# Fitting a minibinder to DinB

The binder covered a surface of the target built from a loop bearing a tryptophan, a second loop with its flanking strands, and a helix bearing an arginine. The target was the damage-inducible protein DinB from Cytophagales, and the binder was a helical miniprotein of 82 residues.

Target sequence: MINTIDKLGAYNVWANETLLRHLDGLVANGATIPANVLRLFSHVLNAQSIWIGRLTGTPSPVKVWQEHDLAGLNYWHEQSTARFYGLAAAADETELHRLISYTNSVGESFTSQVSDIFTHLPIHGNYHRGQVAIKLREQGLEPINTDYITYCRELSAKAQAADVPSL

Starting binder sequence: GWEAQKARLRKILHEYMREIAPLLKQLRKARKEGDKAESEKLIAQLEDLLSKAGEVADDPGASAKEWAELDKMFDEFNALKN

In silico complex, binder last:
Amino acid sequence: MINTIDKLGAYNVWANETLLRHLDGLVANGATIPANVLRLFSHVLNAQSIWIGRLTGTPSPVKVWQEHDLAGLNYWHEQSTARFYGLAAAADETELHRLISYTNSVGESFTSQVSDIFTHLPIHGNYHRGQVAIKLREQGLEPINTDYITYCRELSAKAQAADVPSL
Amino acid sequence: GWEAQKARLRKILHEYMREIAPLLKQLRKARKEGDKAESEKLIAQLEDLLSKAGEVADDPGASAKEWAELDKMFDEFNALKN
Repeated sequence: MINTIDKLGAYNVWANETLLRHLDGLVANGATIPANVLRLFSHVLNAQSIWIGRLTGTPSPVKVWQEHDLAGLNYWHEQSTARFYGLAAAADETELHRLISYTNSVGESFTSQVSDIFTHLPIHGNYHRGQVAIKLREQGLEPINTDYITYCRELSAKAQAADVPSL
Repeated sequence: GWEAQKARLRKILHEYMREIAPLLKQLRKARKEGDKAESEKLIAQLEDLLSKAGEVADDPGASAKEWAELDKMFDEFNALKN
């Protein structure tokens, strides 16, 4: 049986790493990353820290739309992406059914099931990473594909290459 | 419920943006005058308000015109902060 939450978590690690390495490459080749790209990807990474805080009962070290430069994006990716996946991968059935009550930054209160949170964050990341791709193209910069099905195709290609006998 | 929450959130976006605009002008003045204490105070206030406005603009959502103005406010803040 395929664990969809685990696979979505692994996808999210790949997707954030893929976009971040692409942005590093653009800068290494002399590009300036557009401010709205930095803003959107900052939001993706900030949301990870905020949801980790809600899941673990700890305050978030960042605000939801706090802006980071490229070094900050690298830092908050390192602090949050693998950690969020670790929570999703370790969750048992009791944890997945747990309800979390929380208040957003403007004082509105919500209750969400933990399994929905683990599903939400990779999808939320995909939503905004799609916006990043458009913003890069609008500035004449190369976009990068971080869609879920592309990840699945790359996994299949890697598995097939590993099965090819040495010549 | 959610519909009532959405209605409340939509009402306050413009209130946040009206609060942000004069604070950006004050931060520009404080930076130009070298007033470090006032600048630090205004930076903290603006980070909080911009993050709140972004949250409302993203969910339940904002018009293209509202987003364009908010992005401009973010850009000005980042220029003044650095």

Binder helix 1 lay along the target's Val106 to Phe110. Helix 2 spanned two target segments, Lys63 to Trp65 and Asn104 to Val106, while helix 3 met the target's Arg39, Trp65 and Glu67.

All structures and binding effects here came from computation, not experiment. Each trial mutated the template, meaning the best design up to that point, and was compared with it.

## 1. G54R

With G54R, predicted affinity fell sharply. The binder's Gly54, in helix 2, had hydrogen-bonded through its backbone to target Trp65. Arginine rested against that tryptophan but brought a positive charge close to target Arg39, and binder Ser51 lost its hydrogen bonds to the backbone of target Val64 and Trp65. Both crowding and repulsion may have contributed.

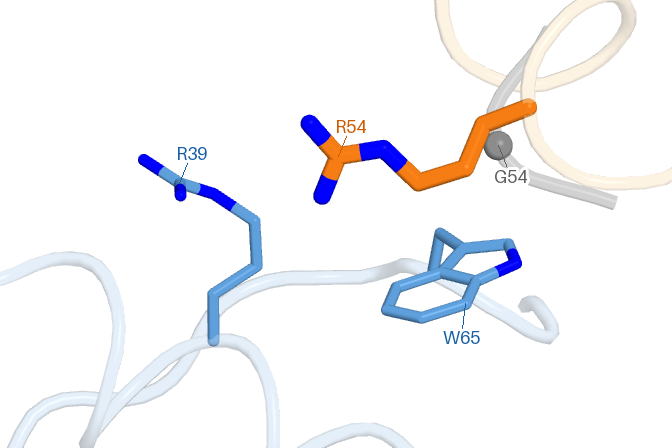
G54R beside target Arg39 and Trp65, with the old side chain in gray, the new one in orange and target residues in blue. Each close-up shows one of several predicted models, with close polar atoms joined by dashes; the text counts only contacts that most of the models share.

## 2. K52Q/E55D

The helix 2 pair K52Q/E55D made the modelled interaction weaker. Binder Lys52 had lain against target Ser105 and Val106, whereas glutamine only grazed Ser105. Aspartate at position 55 kept a hydrogen bond to target Ser105 but lost the one to its backbone, along with the contact with target Asn104. Shorter side chains probably reached this loop less well, though neither mutation was tested alone.

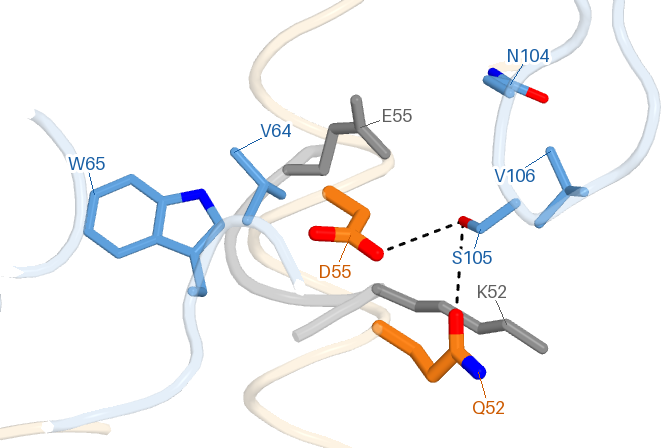
K52Q/E55D with target Val64, Trp65, Asn104, Ser105 and Val106.

## 3. G54P/D58Q

G54P/D58Q left the design far less likely to bind, by the model. Both original helix 2 residues had touched target Trp65, but the variant could not be placed reliably, so its contacts were unknown. Proline lacks an amide hydrogen and tends to disrupt helices, which made it a plausible cause.

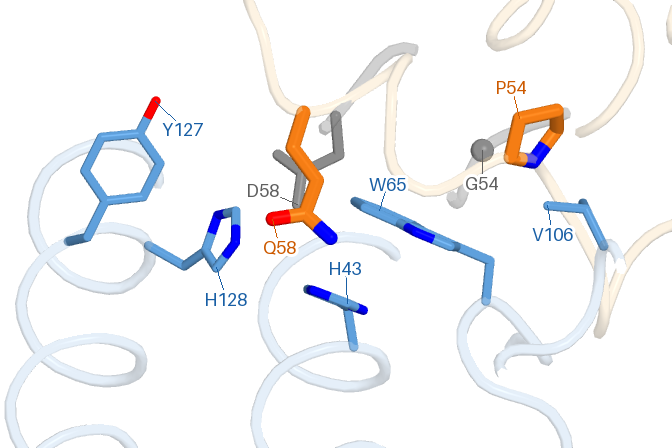
The G54P/D58Q variant laid onto the template's pose, with target His43, Trp65, Val106, Tyr127 and His128.

## 4. S51D

Predicted affinity stayed about level with S51D, and the template was kept. Like serine, aspartate at this helix 2 position hydrogen-bonded to the backbone of target Val64 and Trp65 and touched target Lys63, although it no longer nestled against Trp65. A small polar residue that preserved those bonds appeared to be enough.

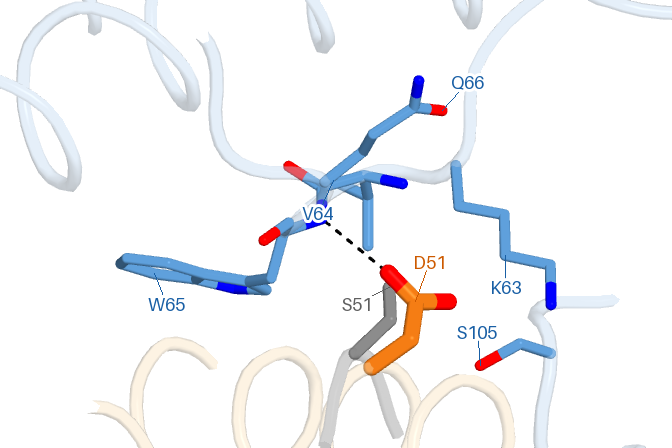
S51D alongside target Lys63, Val64, Trp65 and Gln66.

## 5. D71A

D71A was inferior by the score. In helix 3, binder Asp71 had formed a salt bridge with target Arg39, while alanine made no lasting contact. Losing the charge pair probably cost more than was gained from a new contact between binder Ile12 and target Val106.

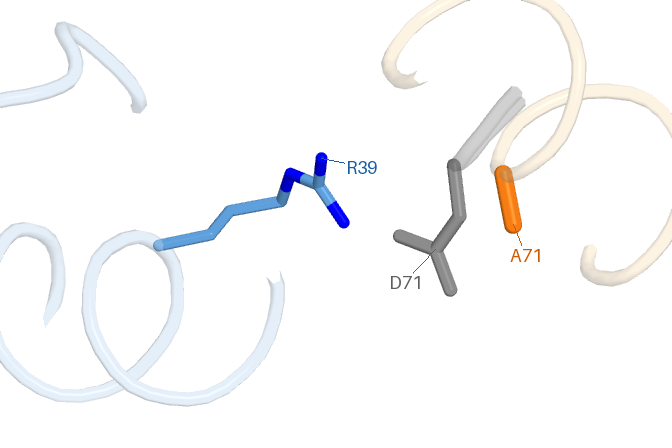
D71A and target Arg39.

## 6. E55A/F74T

The modelled interaction became much weaker with E55A/F74T. Binder Glu55 had hydrogen-bonded to target Ser105 and touched target Val64 and Asn104, and binder Phe74 had leaned on target Arg39 and Glu67. No dependable arrangement emerged for the variant. Trimming side chains on two helices may have removed too much support, but their shares could not be separated.

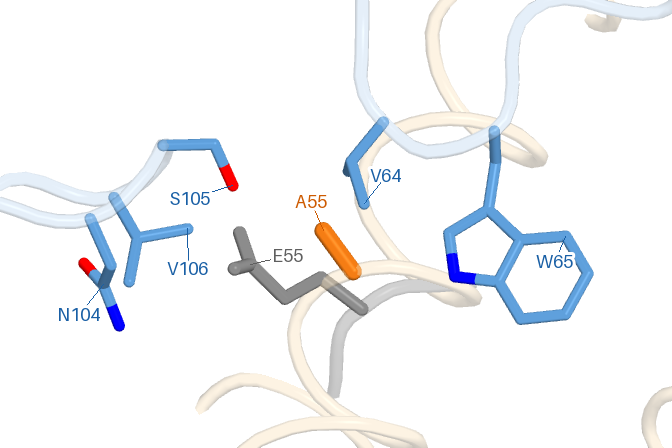
E55A with target Val64, Trp65, Asn104, Ser105 and Val106.

## 7. V56Y

V56Y brought a steep fall in predicted affinity. Binder Val56, in helix 2, had made a hydrophobic contact with target Val106. The variant's position on the target was uncertain, so the idea that tyrosine was too large for this spot remained an inference.

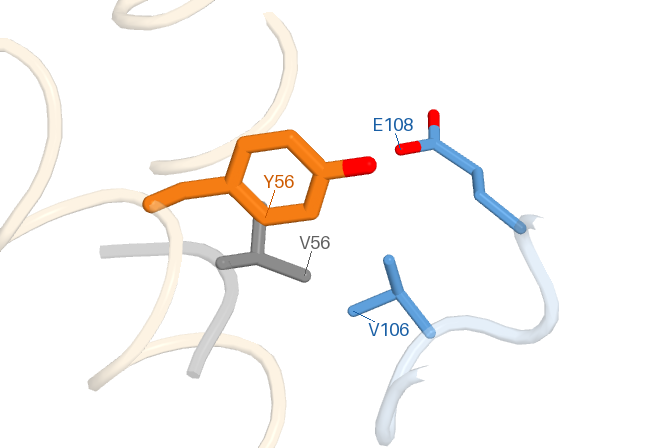
V56Y near target Val106 and Glu108.

## 8. E55Y/K81L

By the score, E55Y/K81L was far inferior. Binder Tyr55 lay across target Asn104 to Val106 and hydrogen-bonded to Asn104, but the glutamate's bonds to target Ser105 were gone. In helix 1, binder Gln5 lost its hydrogen bonds and binder Trp2 left target Phe110. Position 81 had no stable contact with either residue in place, which pointed to position 55 without proving it responsible.

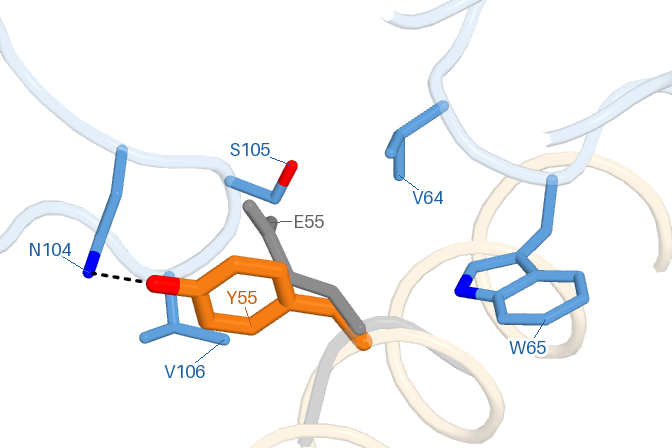
E55Y among target Val64, Trp65, Asn104, Ser105 and Val106.

## 9. I12W/S51L

I12W/S51L lowered predicted affinity. In helix 1, tryptophan reached target Val106, which binder Ile12 had not steadily touched. Leucine at position 51 stayed against target Trp65 but had no polar group to bond with that loop's backbone, and the salt bridge from binder Asp48 to target Lys63 disappeared. Added hydrophobic contact apparently did not repay these polar losses.

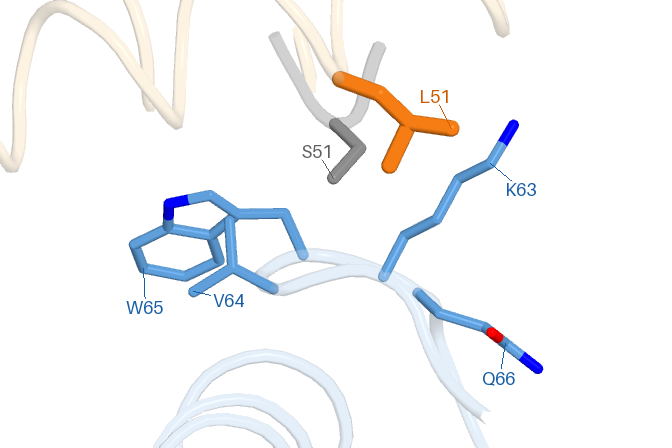
S51L beside target Lys63, Val64, Trp65 and Gln66.

## 10. D58E

With D58E, predicted affinity rose, and the variant became the template. Binder Asp58, in helix 2, had simply rested against target Trp65. Glutamate kept that contact and hydrogen-bonded to the target's His43, His124 and His128. Its extra methylene group seemed to bring the carboxylate within reach of the histidines, whose rings can donate hydrogen bonds. The gain came even though the salt bridge from binder Asp71 to target Arg39 was absent from this structure.

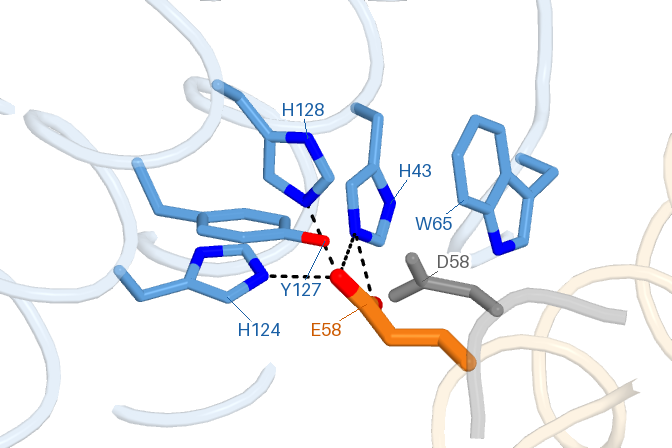
D58E with target His43, Trp65, His124, Tyr127 and His128.

## 11. K52D/E58F

The model rated K52D/E58F much less likely to bind than the template carrying D58E. Aspartate at position 52 gave up the lysine's contacts with target Ser105 and Val106. Phenylalanine at position 58 met target His43, Ala47, Ile50, Trp51 and Val64, but the hydrogen bonds to the histidines vanished. Either loss could have mattered, and the broad new contact did not rescue the pair.

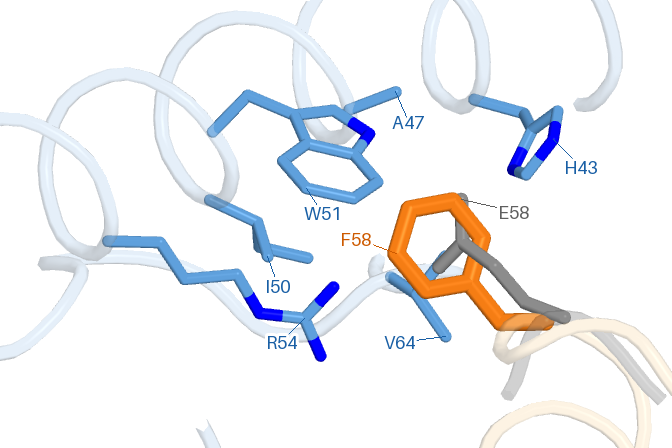
E58F, with the old binder laid onto the new pose, among target His43, Ala47, Ile50, Trp51, Arg54 and Val64.

## 12. Q5V/K52I

Q5V/K52I weakened the modelled interaction. Binder Gln5, in helix 1, had hydrogen-bonded to target Glu108 and the backbone of target Ser109, whereas valine could only sit against Glu108. Isoleucine at position 52 still touched target Ser105 but not Val106. Both branched, nonpolar replacements probably lacked the reach of the originals.

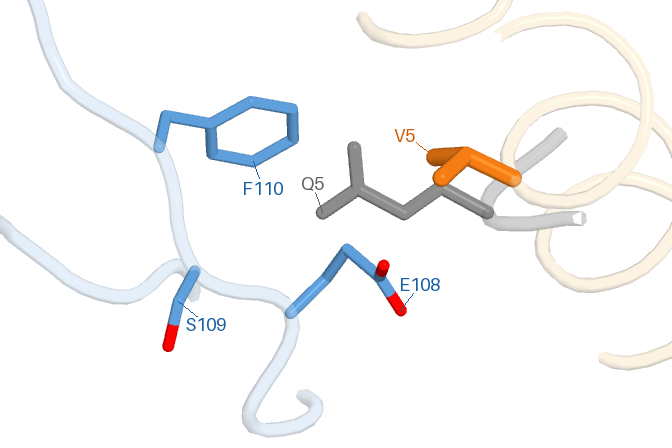
Q5V next to target Glu108, Ser109 and Phe110.

## 13. N78S

Predicted affinity fell with N78S. Serine at this helix 3 position kept the asparagine's hydrogen bond to target Glu67 and added one to target Arg39, while binder Lys81 gained a salt bridge with Glu67. At target Phe110, binder Gln5 took the place of Trp2. These contacts did not explain the decline.

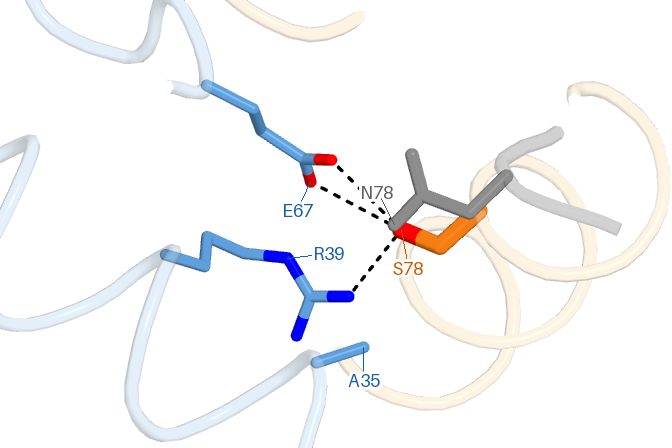
N78S with target Ala35, Arg39 and Glu67.

## 14. G54L

G54L proved far inferior by the score. Leucine touched target Trp65, but the glycine's backbone hydrogen bond to it was lost. So were the bond from binder Ser51 to the backbone of target Val64 and the salt bridge from binder Asp75 to target Arg39. Since neutral leucine and charged arginine both fared badly here, bulk was the likelier shared problem.

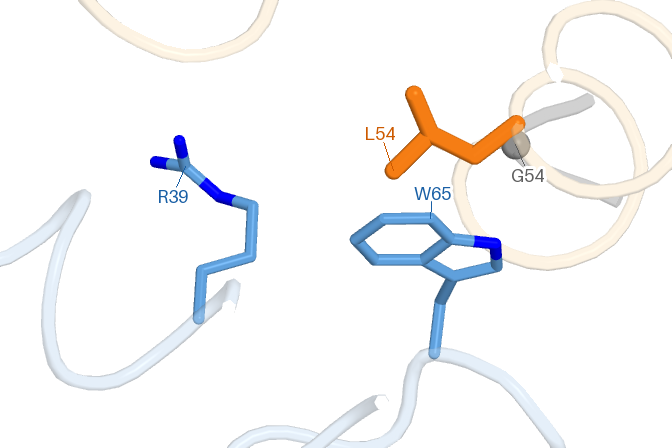
G54L near target Arg39 and Trp65.

## 15. L9M/Y16L

The helix 1 pair L9M/Y16L made the modelled interaction stronger, and both mutations joined D58E in the template. Binder Leu9 had touched only target Glu108, while methionine also reached target Val106 and Phe110. Leucine at position 16 merely brushed Val106, where tyrosine had made fuller contact. The flexible methionine may have fitted this largely nonpolar patch better, but neither mutation was isolated.

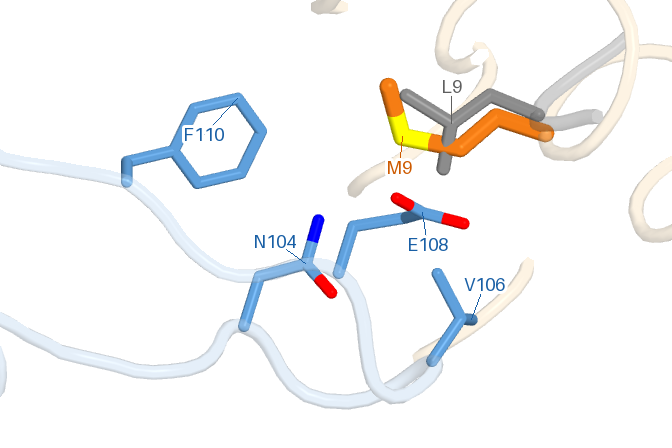
L9M with target Asn104, Val106, Glu108 and Phe110.

## 16. E58T/F74Y

E58T/F74Y caused a large drop in predicted affinity, leaving the template unchanged. Threonine at position 58 hydrogen-bonded to target Trp65 but no longer reached the histidines. Tyrosine at position 74 stayed against target Arg39 and lost the phenylalanine's contact with Trp65. The result fitted a need for a long acidic residue at position 58, although F74Y may also have contributed.

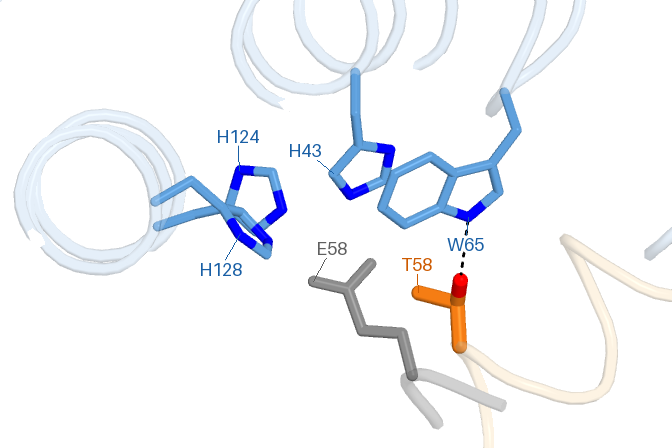
E58T beside target His43, Trp65, His124 and His128.

## What the target wanted from a binder

The best design carried L9M/Y16L/D58E. It was far superior to the start by the score, and its interface was predicted with confidence.

Final binder sequence: GWEAQKARMRKILHELMREIAPLLKQLRKARKEGDKAESEKLIAQLEDLLSKAGEVAEDPGASAKEWAELDKMFDEFNALKN

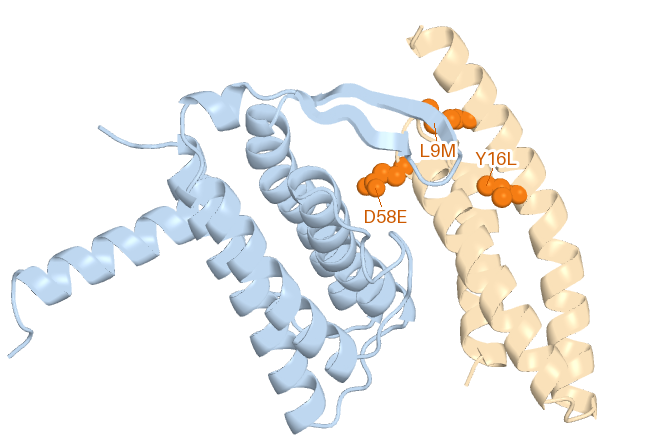
The whole final complex, with the target in pale blue, the binder in pale orange and the side chains changed by L9M/Y16L/D58E as orange spheres.

On binder helix 2, the predictions favored glutamate at position 58, long enough to reach the target's His43, His124 and His128. They also favored glycine at 54 beside target Trp65, and serine or aspartate at 51 to bond with that loop's backbone. Facing target Asn104 to Val106, the preferred binder residues were a long Lys52, a hydrogen-bonding Glu55 and a compact Val56. In the final complex, Glu55 also formed a salt bridge with target Arg54.

On helix 1, the favored design placed a polar Gln5 and a flexible, hydrophobic Met9 along target Val106 to Phe110. On helix 3, Asp71 and Asp75 both paired with target Arg39 in the final complex, Phe74 lay against target Arg39 and Trp65, and Asn78 bonded to target Glu67. The preferences at binder positions 5, 9, 52, 55 and 74 rested on paired mutations and were less certain.

The predictions argued against bulk at binder positions 54 and 56, against removing the charge at 71, and against exchanging hydrogen-bonding side chains for hydrophobic ones, even when the replacement touched more of the target.